Client: The target is an HD domain-containing protein from Pseudoalteromonas, possibly just one domain of it: MNAIAQIKQLFEQYGHATYDEACSQIYHAEQCATLAKENGYDQATQIAAFLHDIGHFVAQSQNNPDFTPQGYSNHGDLGADHLTQLGFDRAVTMLVRKHVDAKRYLVSIDEEYYQTLSPASQLTLTRQGGKMSSVELAAFSKLPELDAIIALRRFDDLGKDPSLAVLPSSYWFSQIEAYLAS

The starting design is a 94-residue minibinder: GALVARIVARDEAELQRVLKDLGIIAWWASRKNIDAEIETRRRLDDDGREPVFEVTIRLRARDAEGREVPMKDEVRKKLRQVIAMYPGAKISGE

Predicted complex (target, then binder):
């Protein structure tokens, strides 16, 4: 099964899950990608925004024992690894891989941001490793993709809207197919 | 009232990143009939020693006739959350 067919199948089978959010995962993907496009981000960033949570679907398809009703905690690495196997380049996979750690980064550099997190989000932050150590912070701060990773986190938070107008998944699947052919 | 955030940028590169990030928030807010006004000024930092850029975003909810109305609590909370993701943001307004 080729790359786009595998991606479509994952969204068909698992994309209706909400993970306790206001919208389905497929609508979330559509919103994040639309935000990236409408705000002038490049095609790789738009595709990364659409695909950033695909690791949840991969974990479900593999019957991962650590999957919970809130999804898979390490979905950034799992999603990035899967997309690498499908032929995506670093411009997409690095954003997907690092978007989970973006929360850890933000709380490490901004005490106000930590205070805005819900009690549940503060708890999951602890499970994800908490504040970054000085070594982790230095390494994360040097990522060439840092600005795009932070933007993706922002799309992620804004892209949970119950009624935002979006470009549909059929558009994004076409863009992904074109991206892989180029 | 207006939701107001102030962000300090220490140089031109940081200023351009802040303006791009606020543009994302402004675009999302416009889908909710919330006007965004963004302005930049130069000032000295809090110690009075170094010039910085201060970027202010003011967000005001409008009704269908363009009149200012109270922002819905859920939208206000989301905007505060997303603005607070930007390092060093100072948020005010109720």
């Amino acid at each position: 099964m080729n790359a786009i067919a595998q991606i479509k199948q994952l969204f068909e089978q698992y994309g209706h899950a909400t993970y306790d959010e206001a919208c389905s995962q497929i609508y979330h993907a559509e919103q994040c990608a639309t935000l990236a496009k409408e705000n002038g981000y490049d095609q790789a960033t738009q595709i990364a925004a659409f695909l950033h949570d695909i690791g949840h679907f991969v974990a479900q398809s593999q019957n991962n024992p650590d999957f919970t009703p809130q999804g898979y905690s390490n979905h950034g690495d799992l999603g990035a690894d899967h997309l690498t196997q499908l032929g995506f380049d670093r411009a997409v996979t690095m954003l997907v891989r690092k978007h989970v750690d973006a929360k850890r980064y933000l709380v490490s550099i901004d005490e106000e941001y930590y205070q805005t997190l819900s009690p549940a989000s503060q708890l999951t932050l602890t499970r994800q490793g908490g504040k970054m150590s000085s070594v982790e912070l230095a390494a994360f701060s040097k990522l060439p993709e840092l600005d795009a990773i932070i933007a993706l986190r922002r799309f992620d938070d804004l892209g949970k809207d119950p009624s935002l107008a979006v470009l549909p998944s059929s558009y994004w699947f076409s863009q992904i197919e074109a991206y892989l052919a180029s | 009232g207006a939701l107001v955030a102030r962000i300090v940028a220490r140089d031109e590169a940081e200023l351009q990143r802040v303006l791009k990030d606020l543009g994302i928030i402004a675009w999302w807010a416009s889908r909710k009939n919330i006007d965004a006004e963004i302005e930049t000024r130069r000032r000295l930092d809090d110690d009075g020693r170094e010039p910085v850029f201060e970027v202010t975003i003011r967000l005001r909810a409008r009704d269908a006739e363009g009149r200012e109305v109270p922002m819905k609590d859920e939208v206000r909370k989301k905007l505060r959350q997303v603005i607070a993701m930007y390092p060093g943001a100072k948020i005010s307004g109720e």

Where do they meet?

Consultant: The binder's first helix lies along target Leu35, Glu38, Asn39, Tyr41, Phe155, Leu158 and Leu164, forming salt bridges with target Asp147, Arg154 and Asp161. Its second helix and the following loop reach target Asp157 and the stretch from Leu106 to Thr116. All structures and changes in binding here are computed, and none has been checked by measurement.

Client: The first round is Ala84Ser. This binder loop alanine rests against target Thr116.

Consultant: Predicted affinity is essentially unchanged, so the starting design remains the current lead. Serine only grazes target Asp110, Tyr113 and Thr116. It is probably small enough to fit, but its hydroxyl finds no steady partner.

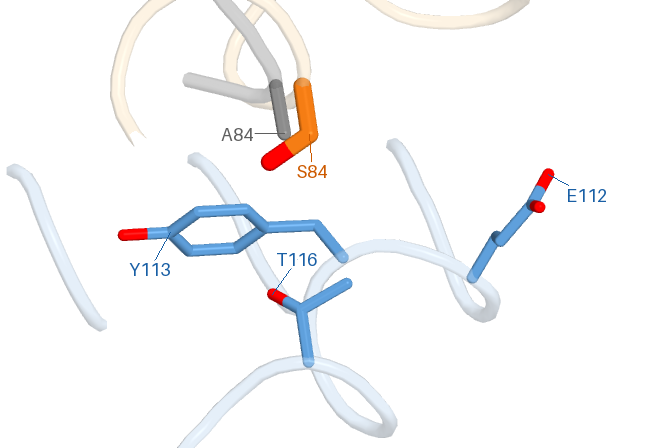
Ala84Ser near target Glu112, Tyr113 and Thr116, with the old side chain gray, the new one orange and target residues blue. These views use one predicted model apiece and draw its polar contacts as dashes; the text goes by what most predictions agree on, which may be fewer bonds.

Client: What about Lys32Arg? The lysine, in the first helix, forms a salt bridge with target Asp161.

Consultant: Predicted affinity falls, and the variant has no reliable placement on the target. Arginine keeps the positive charge, so its broader tip may be awkward here, though that is only an inference.

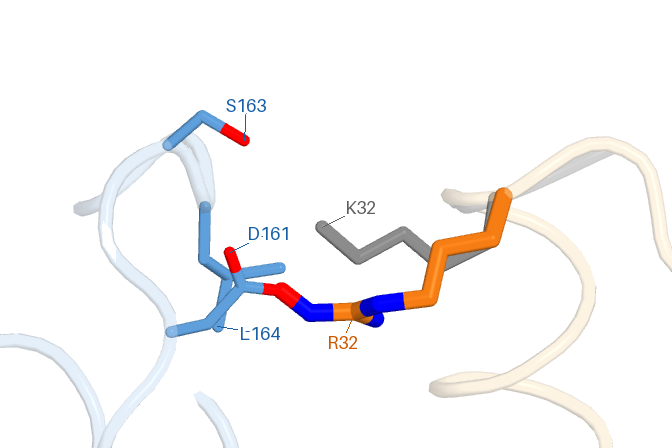
Lys32Arg with target Asp161, Ser163 and Leu164.

Client: Next is Arg17Pro. This first-helix arginine lies against target Asp147 and pairs with its charge.

Consultant: This lowers predicted affinity and leaves the binding arrangement uncertain. Proline cannot make the salt bridge, and it lacks the backbone NH that a helix uses for hydrogen bonding. Either could be responsible.

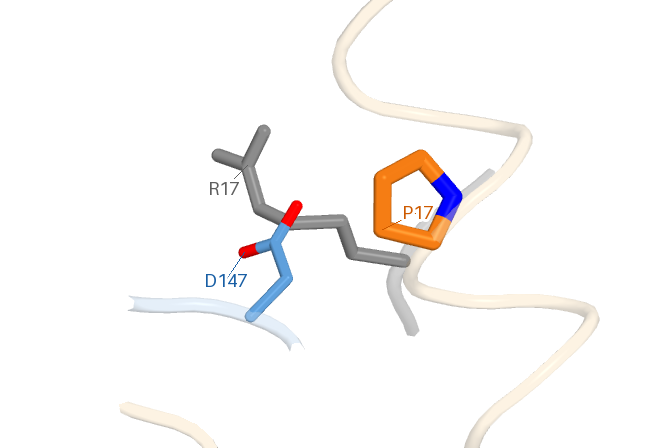
Arg17Pro with target Asp147.

Client: And Ile25Tyr? The isoleucine, also in the first helix, just brushes target Arg154.

Consultant: Predicted affinity rises, making this the current lead. Tyrosine itself only skims target Leu158. Elsewhere, binder Arg80 gains contact with target Glu112 and Thr116, and binder Gln81 with target Tyr113, while binder Lys20, Val82 and Met85 each lose some packing. The larger ring may help indirectly, by shifting how the second helix sits.

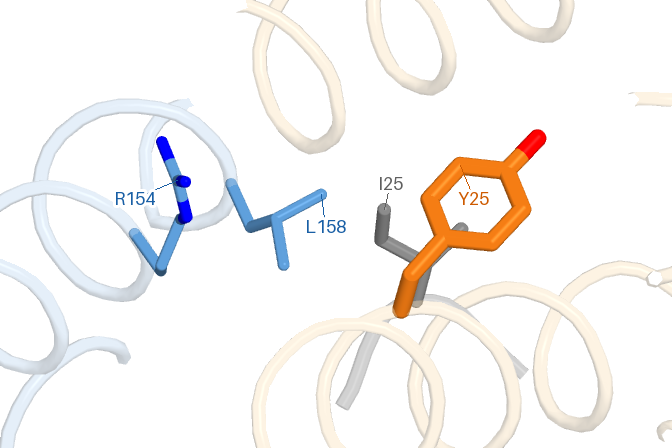
Ile25Tyr with target Arg154 and Leu158.

Client: With Tyr25 in place, what does Lys78Ala do? This second-helix lysine hydrogen-bonds to the backbone of target Asp157 and leans on target Leu158.

Consultant: There is no clear change in predicted affinity, and the current lead stays. Alanine hardly reaches target Leu158, and binder Lys32 loses a hydrogen bond to target Ser163. The lysine's contacts seem dispensable, perhaps because water satisfies such polar groups about as well.

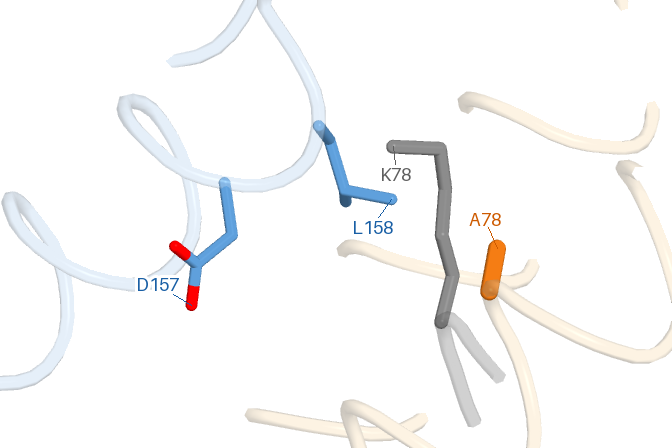
Lys78Ala with target Asp157 and Leu158.

Client: Then comes Trp27Met. In the first helix, this tryptophan lies against target Leu35, Glu38 and Leu164.

Consultant: Predicted affinity falls sharply, and no dependable complex emerges. Methionine is hydrophobic too, but a thin, flexible chain probably cannot cover the surface that the broad, rigid ring spans between those leucines.

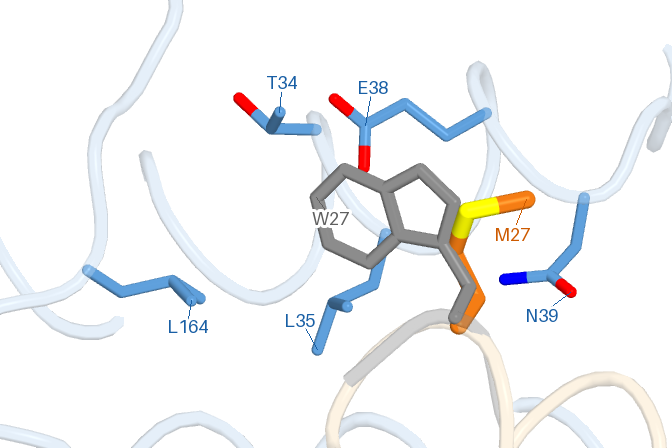
Trp27Met with target Thr34, Leu35, Glu38, Asn39 and Leu164.

Client: How does Lys32Val fare? In the current lead, the lysine contacts target Asp161, keeps its salt bridge there and hydrogen-bonds to target Ser163.

Consultant: Predicted affinity holds about level, so the lysine stays. Valine makes only glancing contact with target Asp161, and binder Trp28 loses its hydrogen bond to that residue. The salt bridge apparently contributes little overall, which fits arginine's earlier trouble being one of shape.

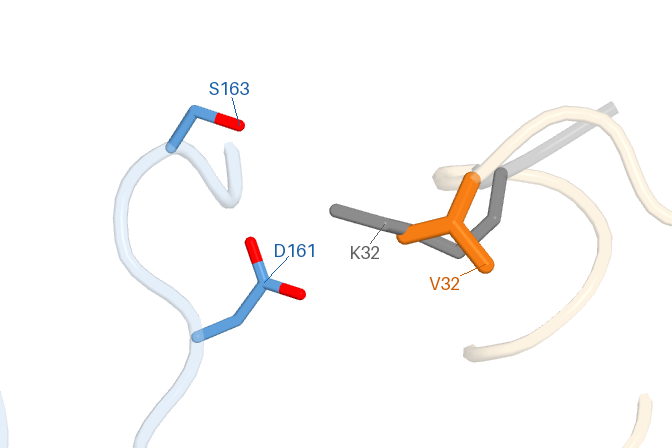
Lys32Val with target Asp161 and Ser163.

Client: What of Val82Gln, in the second helix? The valine's backbone hydrogen-bonds to target Arg154.

Consultant: Here predicted affinity falls. The hydrogen bond disappears, and glutamine scarcely meets target Asp157 and Leu158. Binder Tyr25 and Met85 gain some packing, but binder Arg80 loses its contacts with target Glu112 and Thr116, including a salt bridge. A longer, polar side chain may unseat this helix.

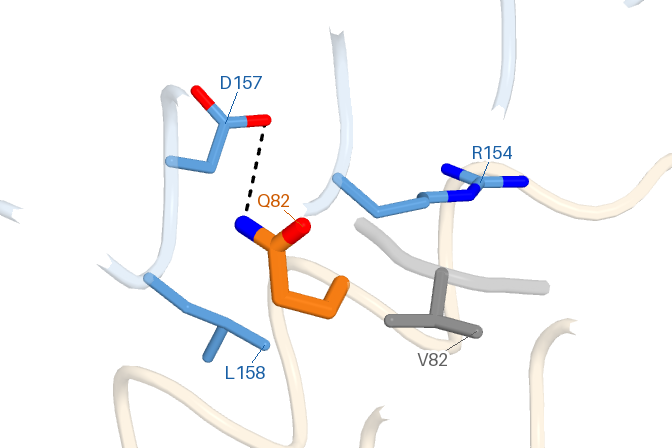
Val82Gln with target Arg154, Asp157 and Leu158.

Client: The next replacement is Met71Ile, at a loop position with no lasting target contact.

Consultant: Predicted affinity rises, and Ile25Tyr/Met71Ile becomes the current lead. Isoleucine has no lasting target contact either, while binder Arg80 loses packing on target Glu112 and Thr116, and binder Ala84 on target Asp110. The contacts do not explain the gain.

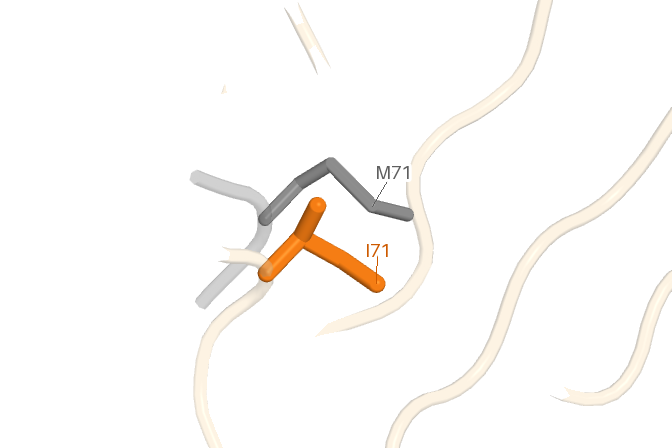
Met71Ile, with no target residue close enough to be drawn.

Client: And Ala84Gln? The loop alanine now nestles against target Glu112 and Tyr113.

Consultant: A fall in predicted affinity rules against keeping it. Glutamine only brushes target Asp110 and Tyr113. Since serine was tolerated earlier, extra length looks a likelier problem than polarity alone.

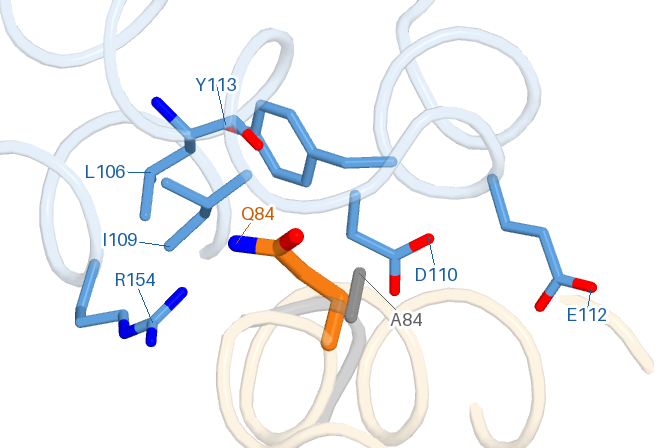
Ala84Gln with target Leu106, Ile109, Asp110, Glu112, Tyr113 and Arg154.

Client: What happens with Tyr86Ala? This loop tyrosine has only faint contact with target Asp110 and Arg154.

Consultant: Predicted affinity barely moves, and the current lead is retained. Alanine makes no steady target contact, while binder Arg80 regains packing on target Thr116. The ring evidently adds little to the modelled interface.

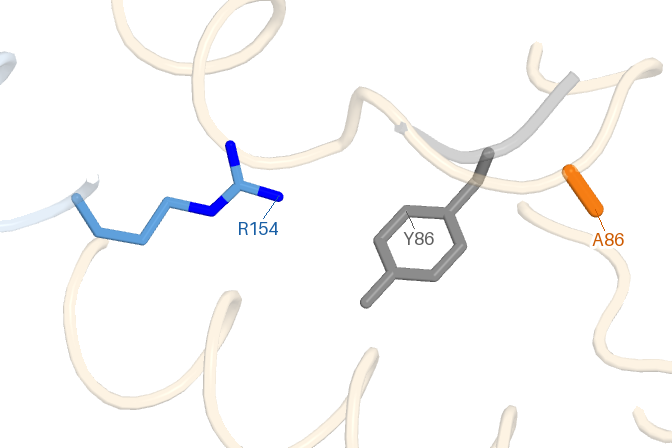
Tyr86Ala with target Arg154.

Client: Now Lys78Glu. The lysine still touches target Leu158 and bonds to the backbone of target Asp157.

Consultant: Predicted affinity falls steeply, with no trustworthy bound arrangement. Alanine was tolerated, so losing the lysine is unlikely to be the cause. More plausibly, the new negative charge is repelled near target Asp157.

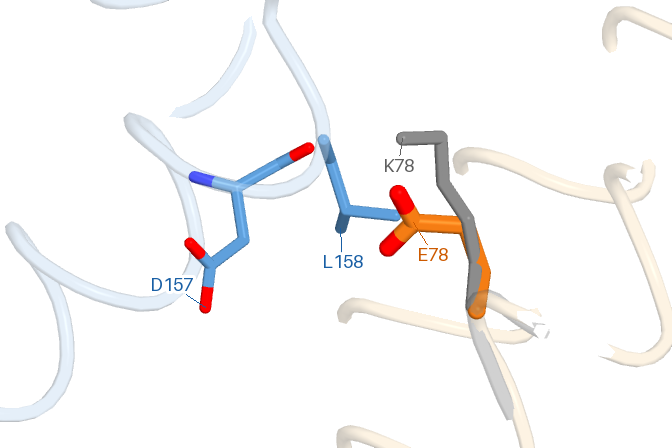
Lys78Glu laid onto the current lead's pose, with target Asp157 and Leu158.

Client: What about Gln81Glu? This second-helix glutamine sits against target Thr116 and Asp157 and hydrogen-bonds to the backbone of Thr116. Its own backbone bonds to target Arg154.

Consultant: The result is a large fall in predicted affinity. Glutamate keeps the packing on target Thr116 and the bond to target Arg154, but loses the hydrogen bond to Thr116 and puts negative charge close to target Asp157. The two side chains are nearly the same shape, so repulsion and the missing amide donor are the likely causes.

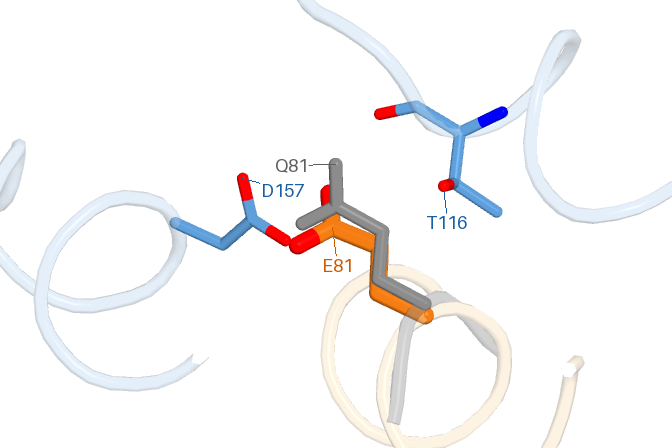
Gln81Glu with target Thr116 and Asp157.

Client: How about Ala84Asn, again replacing the alanine that contacts target Glu112 and Tyr113?

Consultant: Predicted affinity falls. Asparagine keeps the contact with target Tyr113 but loses the one with target Glu112. Although shorter than glutamine, it may still be too large for the loop to sit as before.

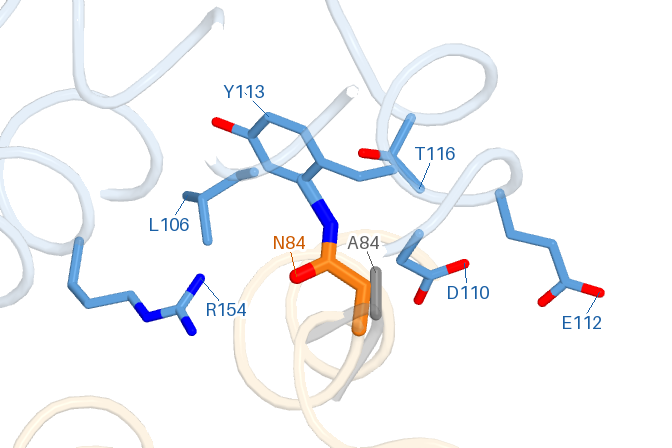
Ala84Asn with target Leu106, Asp110, Glu112, Tyr113, Thr116 and Arg154.

Client: And Ala84His, at that same spot against target Glu112 and Tyr113?

Consultant: Histidine also brings predicted affinity down, so the alanine stays. The ring packs only against target Tyr113. With serine neutral and three larger residues unfavorable, limited room is the simplest reading.

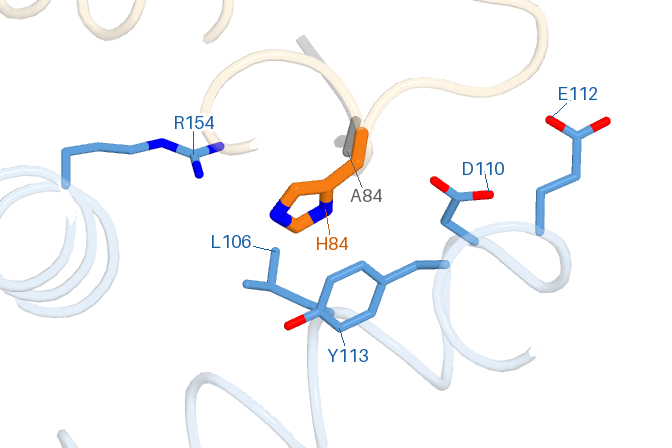
Ala84His with target Leu106, Asp110, Glu112, Tyr113 and Arg154.

Client: Next is Trp28Lys. This first-helix tryptophan covers target Leu158 and Leu164 and hydrogen-bonds to target Asp161.

Consultant: Predicted affinity falls a long way, and the binder's position becomes uncertain. Lysine could in principle pair with the aspartate, but it probably cannot replace a ring that both shields leucines and donates a hydrogen bond.

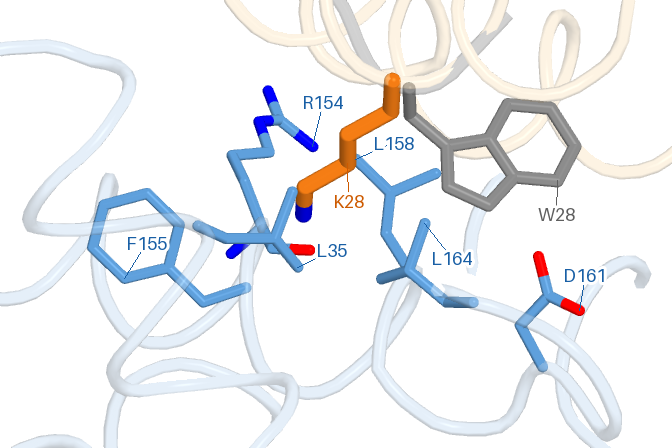
Trp28Lys laid onto the current lead's pose, with target Leu35, Arg154, Phe155, Leu158, Asp161 and Leu164.

Client: What does Ile24Ala do? The isoleucine reaches from the first helix to target Asn39, Tyr41, Ala151, Arg154 and Phe155.

Consultant: It causes a steep fall in predicted affinity. Alanine retains only target Asn39, and binder Met85 loses target Leu106. Added packing by binder Arg17, Lys20 and Arg80 does not compensate. The shorter side chain likely leaves a largely hydrophobic hollow unfilled.

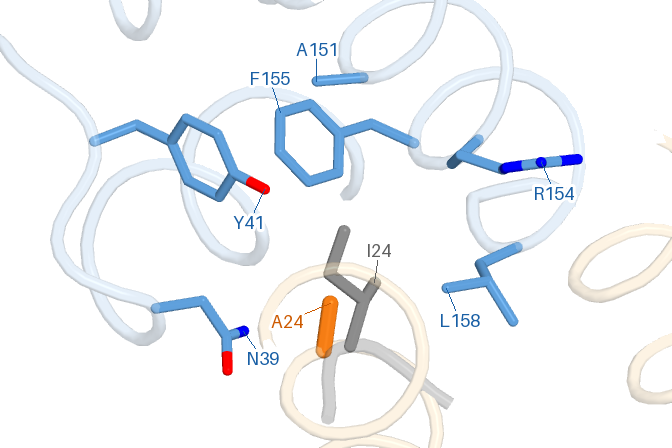
Ile24Ala with target Asn39, Tyr41, Ala151, Arg154, Phe155 and Leu158.

Client: And Met85Gly? This loop methionine lies against target Leu106 and Ile109.

Consultant: Predicted affinity rises strongly, giving a new current lead. Glycine gives up that packing but makes a backbone hydrogen bond to target Asp110. Binder Arg17 gains packing on target Asp147, binder Lys77 on target Thr116 and binder Arg80 on target Glu112, while binder Ile24 loses target Arg154. Less bulk and a more flexible backbone may let the loop and second helix settle against the target.

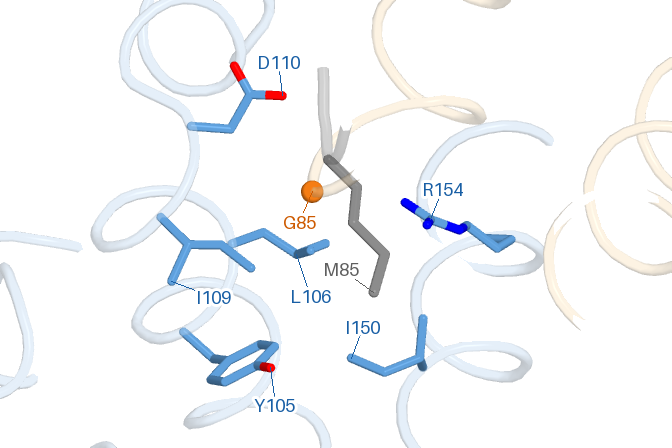
Met85Gly with target Tyr105, Leu106, Ile109, Asp110, Ile150 and Arg154.

Client: Which design comes out best overall?

Consultant: Ile25Tyr/Met71Ile/Met85Gly, whose predicted affinity is far above that of the start and whose interface is modelled with confidence: GALVARIVARDEAELQRVLKDLGIYAWWASRKNIDAEIETRRRLDDDGREPVFEVTIRLRARDAEGREVPIKDEVRKKLRQVIAGYPGAKISGE

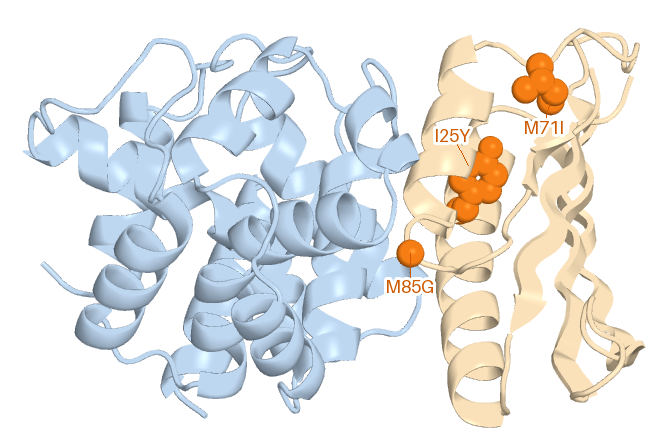
The whole final complex, with the target pale blue, the binder pale orange and side chains that differ from the start as orange spheres.

Client: So what does this target want from a binder?

Consultant: The predictions favor large hydrophobic side chains on the binder's first helix: Ile24 against target Tyr41 and Phe155, Trp27 against target Leu35 and Leu164, and Trp28 against target Leu158 and Leu164. On the second helix, they favor a neutral hydrogen-bond donor, Gln81, beside target Thr116, and compact Val82 with its backbone bonded to target Arg154. The following loop does best with small residues: alanine or serine at 84, and glycine at 85 to bond with target Asp110. Tyr25 and Ile71 are favored too, apparently indirectly.

Binder Lys32, Lys78 and Tyr86 can each give way to a smaller neutral residue at little predicted cost. The predictions argue against acidic residues at binder positions 78 and 81 near target Asp157, bulk at 84, proline at 17, arginine at 32, and any trimming of the hydrophobic trio at 24, 27 and 28.